Design review of an antibody Fv against a STAS/SEC14 domain-containing protein

The target is a STAS/SEC14 domain-containing protein from Desulfovibrionaceae, possibly a single domain of it, with this sequence: MSFDLLFEIRDGYVVGVVTGVIDTPEELLRKIRTMVHKGLDSHLTRFLMDERGLELRLDPHDIIQVADLLEEHNIQSMGGRSACLCNPRLMEQYRACETVYHNRSLSYRVFEREEEAVAWLMR

The starting Fv, numbered sequentially along each chain, is: VH: QVQLVESGGGLVQPGGSLRLSCAASGFVLEVYNMSWVRQAPGKGLEWVSAILWLLDKIYYADSVKGRFTISRDNSKNTLYLQMNSLRAEDTAVYYCARISRRISSGVWLAVWGQGTLVTVSS VL: QSALTQPASVSGSPGQSITISCTGTSSDPEKYKYVSWYQQHPGKAPKLMIYGNSKRASGVSNRFSGSKSGNTASLTISGLQAGDEADYYCSSAPPGSYVIVFGTGTKVEIK

A model of the two together, with the target as the first chain:
């Protein structure tokens, strides 16, 4: 399956809009790589990821594998934060991802409302 | 099917240059760590270079630093090795390989191409 | 002076077991903590046999087993067969590094 990713630069953070389907760890890693490069190019480390149009079809083993690779490359030391807006139907799945990323010192939280996401992102 | 196919080998004079290609199929090269390994005729394996997927961090063997450049073109799903200032001791079969890693198992080379021969001779 | 040293050759009769050693030249056993093993037939690319000291790669016979004690990793081939005659290399990298080293190589001969 595949996904599309579009970026907008705001004052102090990057907005990414993700649509389509991610059903392999490789697609999720590609999304994350694209985000990291956009942040480096923009000299920004804070991301608002609008994934309300994304269907995430990964099981917990896939998420753990991705998170382990990110930790190994020490991405957490870049000081970044990522706030995510998800389809409410998938909220339970996304909340599980918060725990996996938190256990690897990755700053990531899921929100239903953009206003709350931006408030957390900019603290 | 996961496959790596090297090309671009051949005969080159000392001091010359050559670019090797490694075409990947069955997986997305962009999100994997990749390596070049070489083997001189009748000799053992020698690691040459690696490129990491996330930040494009690059490693070289001391024997090739400053002369060789690893790179990739993700739109073509292809890895490259640009070899400059070639010497007779660079004569070898060059393999590309996909690096695998686990924290609990270390680093290993799970997928290999069949190799391409580079001969550096007058 | 290679960082990983192997015997030049090891021989055995059909049906026997043999062991190939791979010893780090560093006194620090953590420098090359995890070892992988590769089989190479003449004119062919290397093939991964063992990774993580003892884990068999997919499709590899259970006649191949690996272990590590201190600074020495071992590859054991049981029930030797003619198809096992090849060169064998160990390999590792320091923790957190992708600077990969190969052992000196061992030729396995069936006699």
């Amino acid at each position: 399956m595949s996904f599309d990713l579009l970026f907008e630069i705001r004052d102090g953070y990057v907005v990414g809009v993700v649509t389509g389907v991610i059903d392999t760890p490789e697609e999720l890693l590609r999304k994350i790589r694209t985000m990291v490069h956009k942040g480096l190019d923009s000299h920004l480390t804070r991301f608002l990821m609008d994934e309300r149009g994304l269907e995430l079809r990964l099981d917990p083993h896939d998420i753990i594998q991705v998170a382990d690779l990110l930790e190994e490359h020490n991405i957490q030391s870049m000081g970044g934060r990522s706030a995510c807006l998800c389809n409410p139907r998938l909220m339970e799945q996304y909340r599980a991802c918060e725990t996996v990323y938190h256990n690897r010192s990755l700053s990531y939280r899921v929100f239903e409302r953009e206003e709350e996401a931006v408030a957390w992102l900019m603290r | 099917q996961v496959q790596l196919v090297e090309s671009g080998g051949g005969l080159v004079q000392p001091g010359g240059s050559l670019r090797l290609s490694c075409a990947a199929s069955g997986f997305v090269l962009e999100v994997y760590n990749m390596s070049w390994v070489r083997q001189a005729p009748g000799k053992g394996l020698e690691w040459v270079s690696a490129i990491l997927w996330l930040l494009d961090k690059i490693y070289y063997a001391d024997s090739v630093k400053g002369r060789f450049t690893i790179s990739r073109d993700n739109s073509k799903n292809t890895l490259y090795l640009q070899m400059n200032s070639l010497r007779a001791e660079d004569t070898a079969v060059y393999y590309c390989a996909r690096i695998s890693r686990r924290i609990s198992s270390g680093v290993w080379l799970a997928v290999w191409g069949q190799g391409t021969l580079v001969t550096v001779s007058s | 002076q290679s960082a990983l040293t192997q015997p030049a050759s090891v021989s055995g009769s059909p049906g026997q077991s043999i062991t190939i050693s791979c010893t780090g030249t560093s006194s620090d056993p953590e420098k090359y903590k995890y070892v992988s093993w590769y089989q190479q037939h003449p004119g062919k690319a290397p093939k991964l046999m063992i990774y993580g000291n003892s884990k068999r790669a997919s499709g590899v016979s259970n006649r191949f087993s690996g272990s590590k004690s201190g600074n020495t990793a071992s590859l054991t081939i049981s029930g030797l067969q003619a198809g096992d005659e090849a060169d064998y290399y160990c390999s590792s990298a320091p923790p957190g590094s992708y600077v990969i080293v190969f052992g000196t190589g061992t030729k396995v001969e069936i006699k």

All structures and binding effects described here come from computation, and none has been measured.

The first design, heavy Val31→Asp, shows reduced predicted binding to the target. The mutation replaces a small hydrophobic side chain in CDR-H1 with a charged one. Neither the starting Fv nor the variant settles into a reliable pose, so there are no contacts to explain the drop. The starting Fv stands as the current lead.

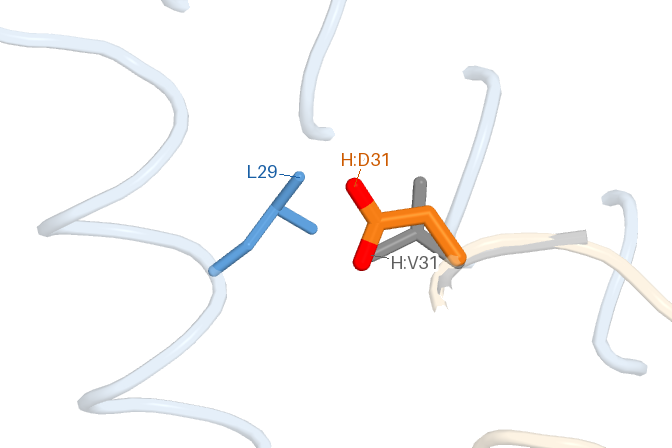
Heavy Val31→Asp with target Leu29, the old binder laid onto the new pose, in the colours of all the close-ups: old side chain gray, new one orange, target residues blue. Each close-up shows one of several predicted models, with close polar atoms joined by dashes; a bond that most other predictions lack is treated as absent in the text.

If light Tyr98→His is made, the binder is expected to bind the target about equally well. This CDR-L3 position has no dependable placement beforehand, and the smaller histidine ring finds no consistent partner on the target. Tyrosine stays.

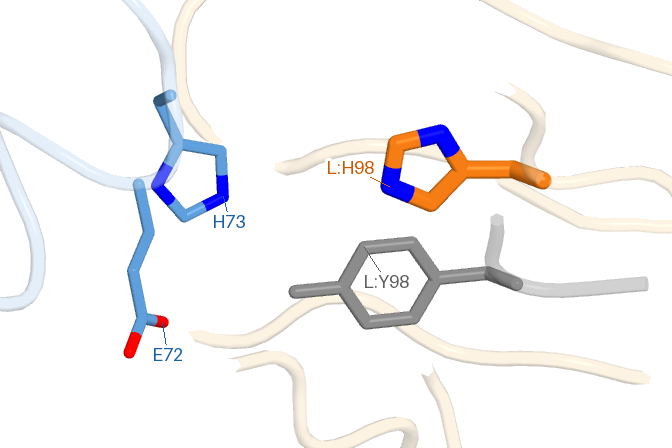
Light Tyr98→His, shown with target Glu72 and His73.

For heavy Glu30→Asp, the direction of predicted binding is downward. The mutation keeps the negative charge in CDR-H1 but shortens the side chain by one carbon. Reach may matter here, although the pose is too uncertain in both versions to show it. Glutamate is retained.

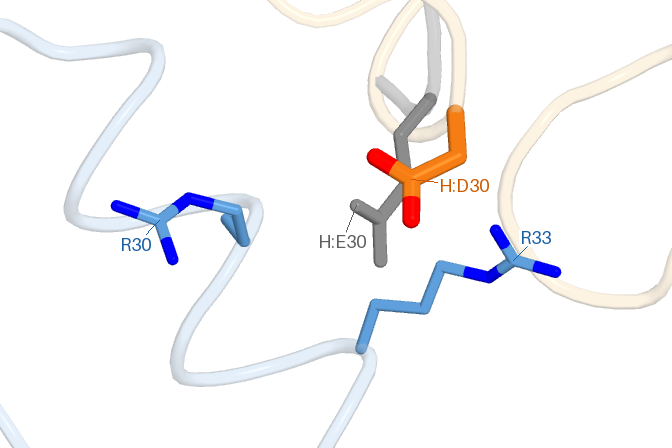
Heavy Glu30→Asp, shown with target Arg30 and Arg33.

The heavy Arg102→Tyr variant shows essentially unchanged predicted binding. Exchanging a positive charge for an aromatic ring in CDR-H3 leaves the placement of the Fv unresolved, so the result says little about what this position prefers. The starting Fv is still the current lead.

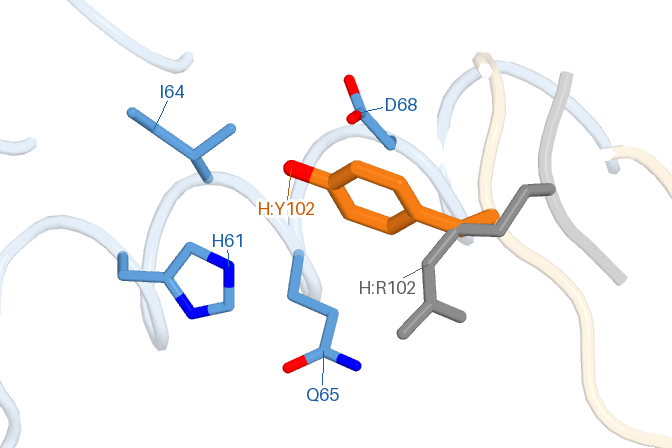
Heavy Arg102→Tyr, shown with target His61, Ile64, Gln65 and Asp68.

With heavy Ile103→Arg, the binder is predicted to bind better. The isoleucine version has no trustworthy pose, whereas the new CDR-H3 arginine forms salt bridges with target Asp68 and Glu71 and a backbone hydrogen bond to target Glu72. These acidic residues lie together on a helix, a natural partner for a long, positively charged side chain. That pairing appears to outweigh any repulsion from nearby target Arg104. This design becomes the current lead.

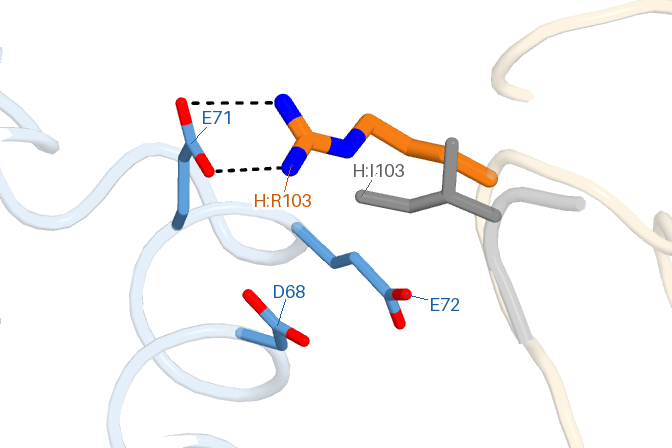
Heavy Ile103→Arg, shown with target Asp68, Glu71 and Glu72.

Heavy Asn33→Arg sends predicted binding sharply downward. In the current lead, this CDR-H1 asparagine only grazes target His73, and with arginine in its place the complex no longer has a well-defined pose. A faint contact evidently does not guarantee spare room, and the likeliest reading is that the site cannot take the extra length or charge. Asparagine stays.

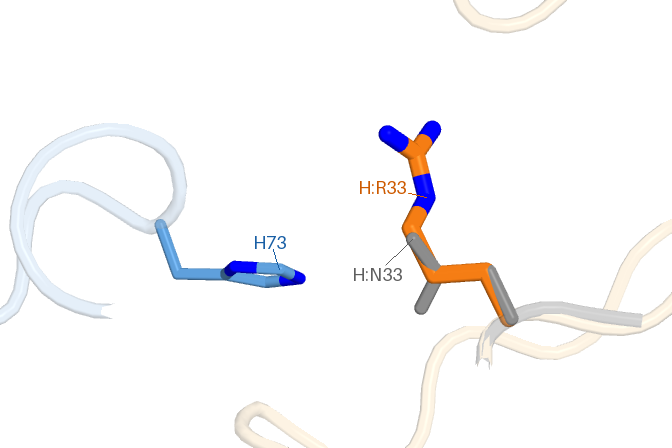
Heavy Asn33→Arg with target His73, the variant laid onto the earlier design's pose.

The heavy Trp53→Tyr variant shows greatly improved predicted binding. The CDR-H2 tryptophan rests against target Leu29, Arg33 and His73 and makes a backbone hydrogen bond to that arginine. Tyrosine keeps the bond and the packing against target Arg33 and His73, and the surrounding interface shifts. Heavy Val31 gains a backbone hydrogen bond to target His73, heavy Tyr32 meets target Leu69, and heavy Leu55 meets target Met78. In exchange, heavy Glu30 loses its salt bridge and packing with target Arg33, and heavy Val31 leaves target Arg30. The smaller ring plausibly lets both loops seat more comfortably. This design takes over as the current lead.

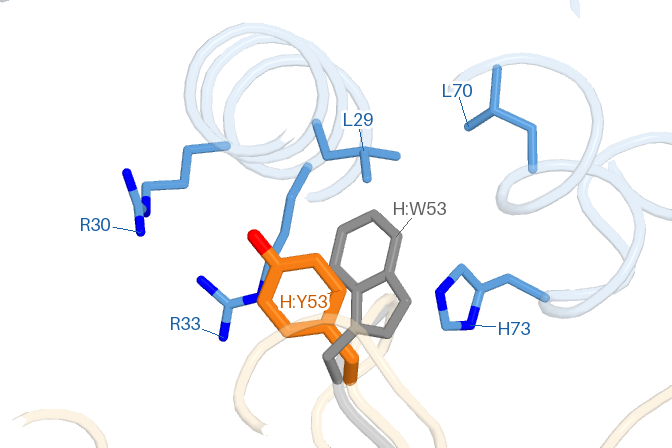
Heavy Trp53→Tyr, shown with target Leu29, Arg30, Arg33, Leu70 and His73.

If heavy Asp56→Asn is made, the binder is expected to bind much worse. The CDR-H2 aspartate forms a salt bridge with target Arg33, which the similarly shaped but neutral asparagine reduces to a hydrogen bond. Heavy Leu54 also loses target Val36, and heavy Arg101 loses its hydrogen bond to the backbone of target Glu71, though heavy Asn33 now packs against target His73. The amide seems to give up the charge attraction without offering enough in return, and it is not kept.

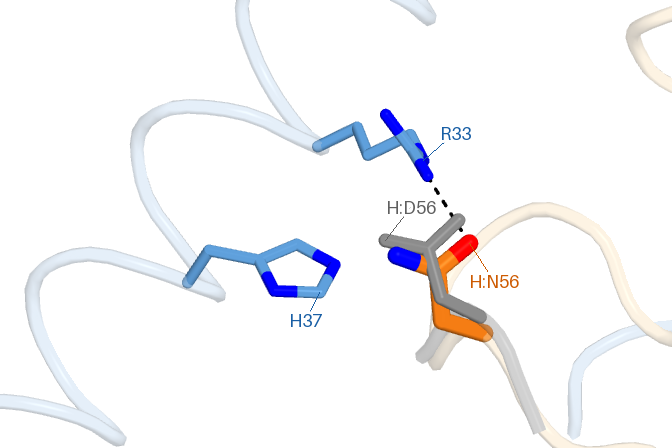
Heavy Asp56→Asn, shown with target Arg33 and His37.

For heavy Leu54→Phe, predicted binding moves downward. The CDR-H2 leucine nestles among target Arg33, Val36, His73 and Ile75, with a backbone hydrogen bond to target His37. Phenylalanine keeps all of this and also reaches target Leu29, Ile32 and Leu70, but the hydrogen bond from heavy Arg101 to the target Glu71 backbone disappears. The wider contact does not pay off, perhaps because the rigid ring overfills this largely hydrophobic pocket. Leucine stays.

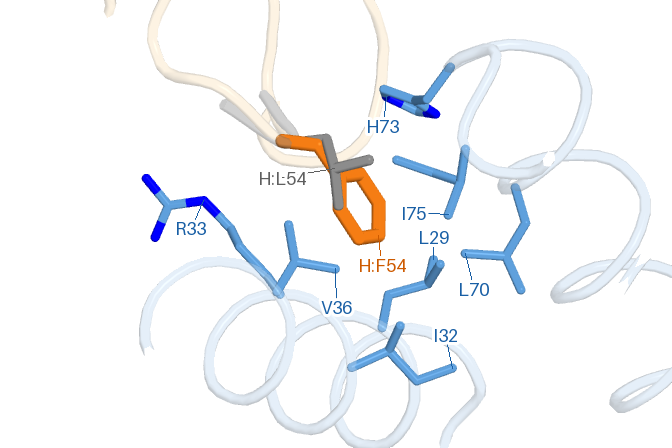
Heavy Leu54→Phe, shown with target Leu29, Ile32, Arg33, Val36, Leu70, His73 and Ile75.

The heavy Val31→Tyr variant shows strongly reduced predicted binding. In the current lead, valine lies against target Glu26 and Leu29 and makes a backbone hydrogen bond to target His73. With tyrosine, no reliable pose remains. Taken with the earlier aspartate result, this suggests a snug site suited to a small, nonpolar side chain. Valine is retained.

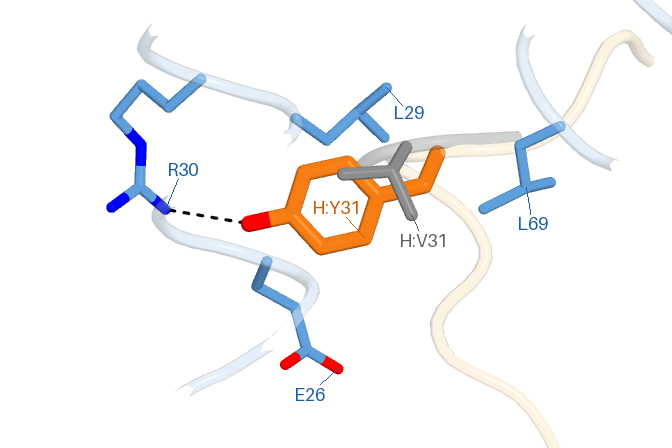
Heavy Val31→Tyr, shown with target Glu26, Leu29, Arg30 and Leu69.

With heavy Tyr32→Arg, the binder is predicted to bind better. The CDR-H1 tyrosine packs against target Leu69, and arginine preserves that contact while adding a salt bridge to target Glu72. Its hydrocarbon stem and charged tip suit a spot where a hydrophobic residue adjoins an acidic one. Heavy Arg102 gives up its own salt bridge to target Glu72, so the gain may come from a better-placed partner for that glutamate. This design becomes the current lead.

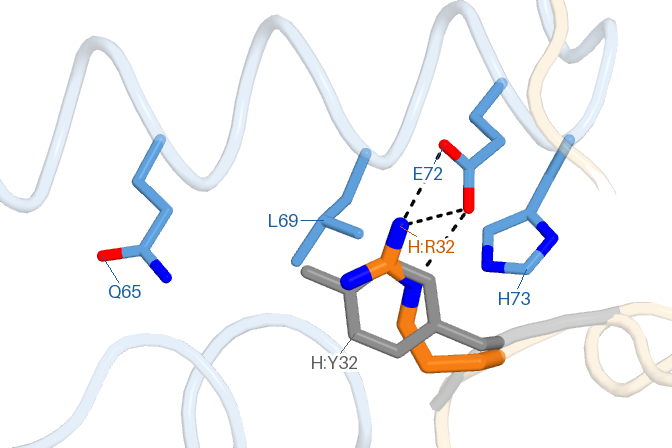
Heavy Tyr32→Arg, shown with target Gln65, Leu69, Glu72 and His73.

Heavy Asp56→Ile leaves predicted binding about level. The salt bridge to target Arg33 is replaced by packing against target Arg33, Val36 and His37. Heavy Leu54 picks up target Leu29 and Ile32, and heavy Leu55 picks up target Ile75. Meanwhile heavy Tyr53 loses target His73, heavy Leu54 loses its backbone hydrogen bond to target His37, and heavy Arg102 stops packing against target Asp68. The negative charge is therefore not indispensable: hydrophobic contact appears able to compensate where asparagine's hydrogen bond does not. With no clear gain, the current lead keeps aspartate.

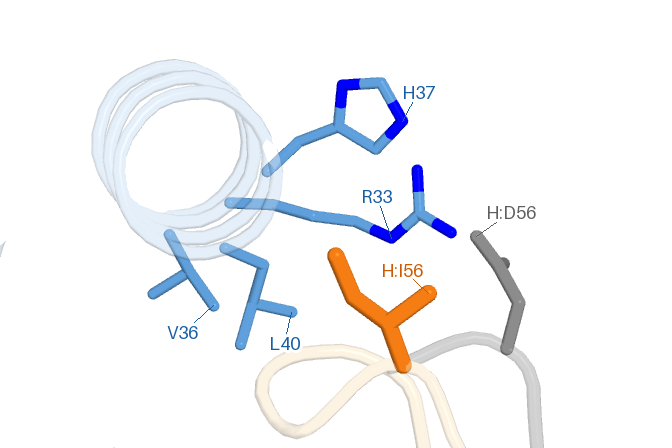
Heavy Asp56→Ile, shown with target Arg33, Val36, His37 and Leu40.

The heavy Glu30→Trp variant shows much weaker predicted binding. Glutamate forms a salt bridge with target Arg30 in the current lead, while tryptophan merely leans on target Glu26. The hydrogen bond from heavy Arg101 to the target Glu71 backbone is lost as well. Since aspartate also fares worse here, the position probably needs both the charge and the reach of glutamate, which stays.

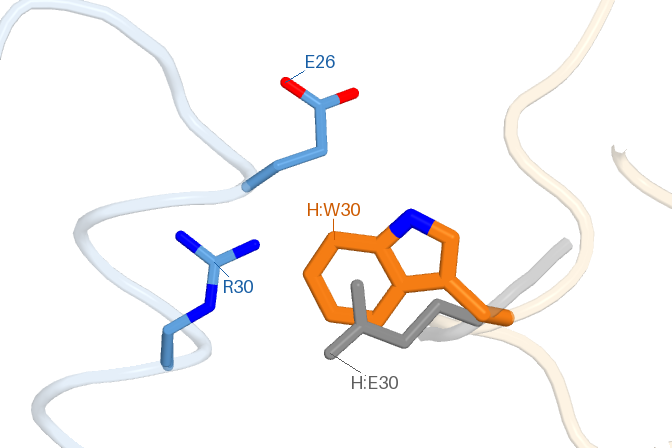
Heavy Glu30→Trp, shown with target Glu26 and Arg30.

If heavy Tyr53→Gln is made, the binder is expected to bind far worse. In the current lead, the tyrosine ring packs against target Leu29, Arg33 and His73. Glutamine keeps the backbone hydrogen bond to target Arg33 and adds one to target His37, but loses that packing. Heavy Asp56 loses its salt bridge with target Arg33, and heavy Val31 leaves target Glu26. Heavy Glu30 now pairs with target Arg33, heavy Asn33 packs against target His73 and heavy Leu55 against target Ile75, yet these gains fall short. Together with the tryptophan comparison, this points to a site that favors an aromatic ring of moderate size. Tyrosine stays.

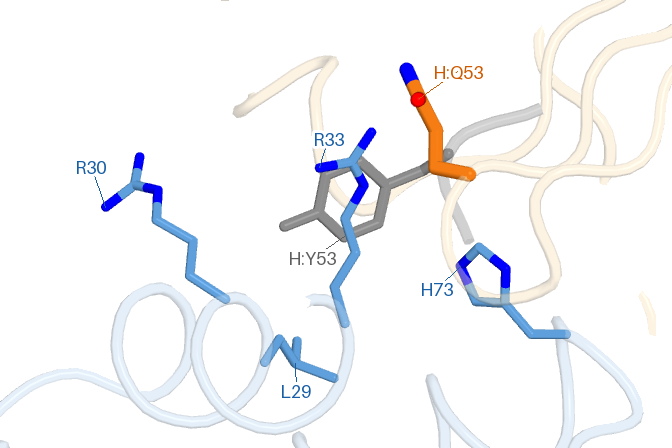
Heavy Tyr53→Gln, shown with target Leu29, Arg30, Arg33 and His73.

The best design overall carries heavy Tyr32→Arg + Trp53→Tyr + Ile103→Arg. It is predicted to bind far better than the starting Fv and has a confidently modelled interface. Its sequence is: VH: QVQLVESGGGLVQPGGSLRLSCAASGFVLEVRNMSWVRQAPGKGLEWVSAILYLLDKIYYADSVKGRFTISRDNSKNTLYLQMNSLRAEDTAVYYCARISRRRSSGVWLAVWGQGTLVTVSS VL: QSALTQPASVSGSPGQSITISCTGTSSDPEKYKYVSWYQQHPGKAPKLMIYGNSKRASGVSNRFSGSKSGNTASLTISGLQAGDEADYYCSSAPPGSYVIVFGTGTKVEIK

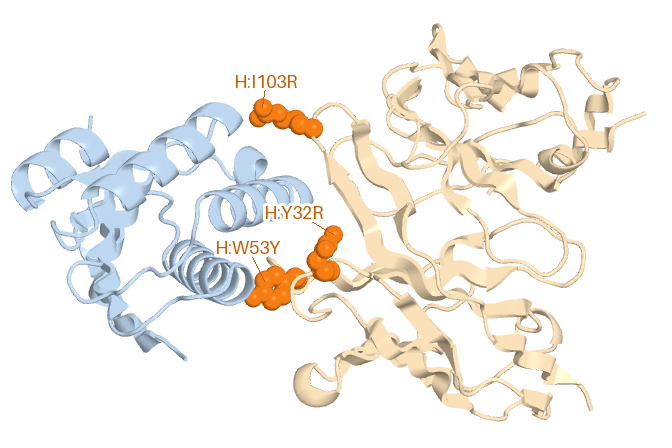
The whole final complex, with the target pale blue, the binder pale orange and the side chains that differ from the start as orange spheres.

For this target, the predictions favor a heavy-chain interface with a closely fitted core. That means tyrosine at heavy 53 against target Leu29, Arg33 and His73, leucine at heavy 54 by target Val36 and Ile75, and valine at heavy 31 by target Glu26 and Leu29. The compact heavy Asn33 hydrogen-bonds to target His73. Heavy Val28 and Leu55 add packing against target Glu26 and Met78, respectively, though neither is varied here.

Around that core, the predictions favor complementary charges. The target's basic side suits glutamate at heavy 30 for target Arg30, and aspartate at heavy 56 for target Arg33, with isoleucine a comparable alternative at 56. Its acidic side suits arginines: heavy Arg32 pairs with target Glu72, heavy Arg102 pairs with target Asp68, and heavy Arg101 hydrogen-bonds to target Asn74 and the Glu71 backbone. Arginine is also favored at heavy 103, although in the final model it keeps only a backbone hydrogen bond to target Glu71, so its earlier salt bridges may not be the whole explanation. Light Tyr98 supports this edge by packing against target Asn74 and hydrogen-bonding to the backbone of target Glu72 and Asn74.

The predictions argue against bulkier side chains at heavy 31, 33, 53 and 54, against aspartate at heavy 31, and against shortening heavy Glu30 or replacing it with tryptophan. They also disfavor trading the ring at heavy 53 or the charge at heavy 56 for a neutral amide.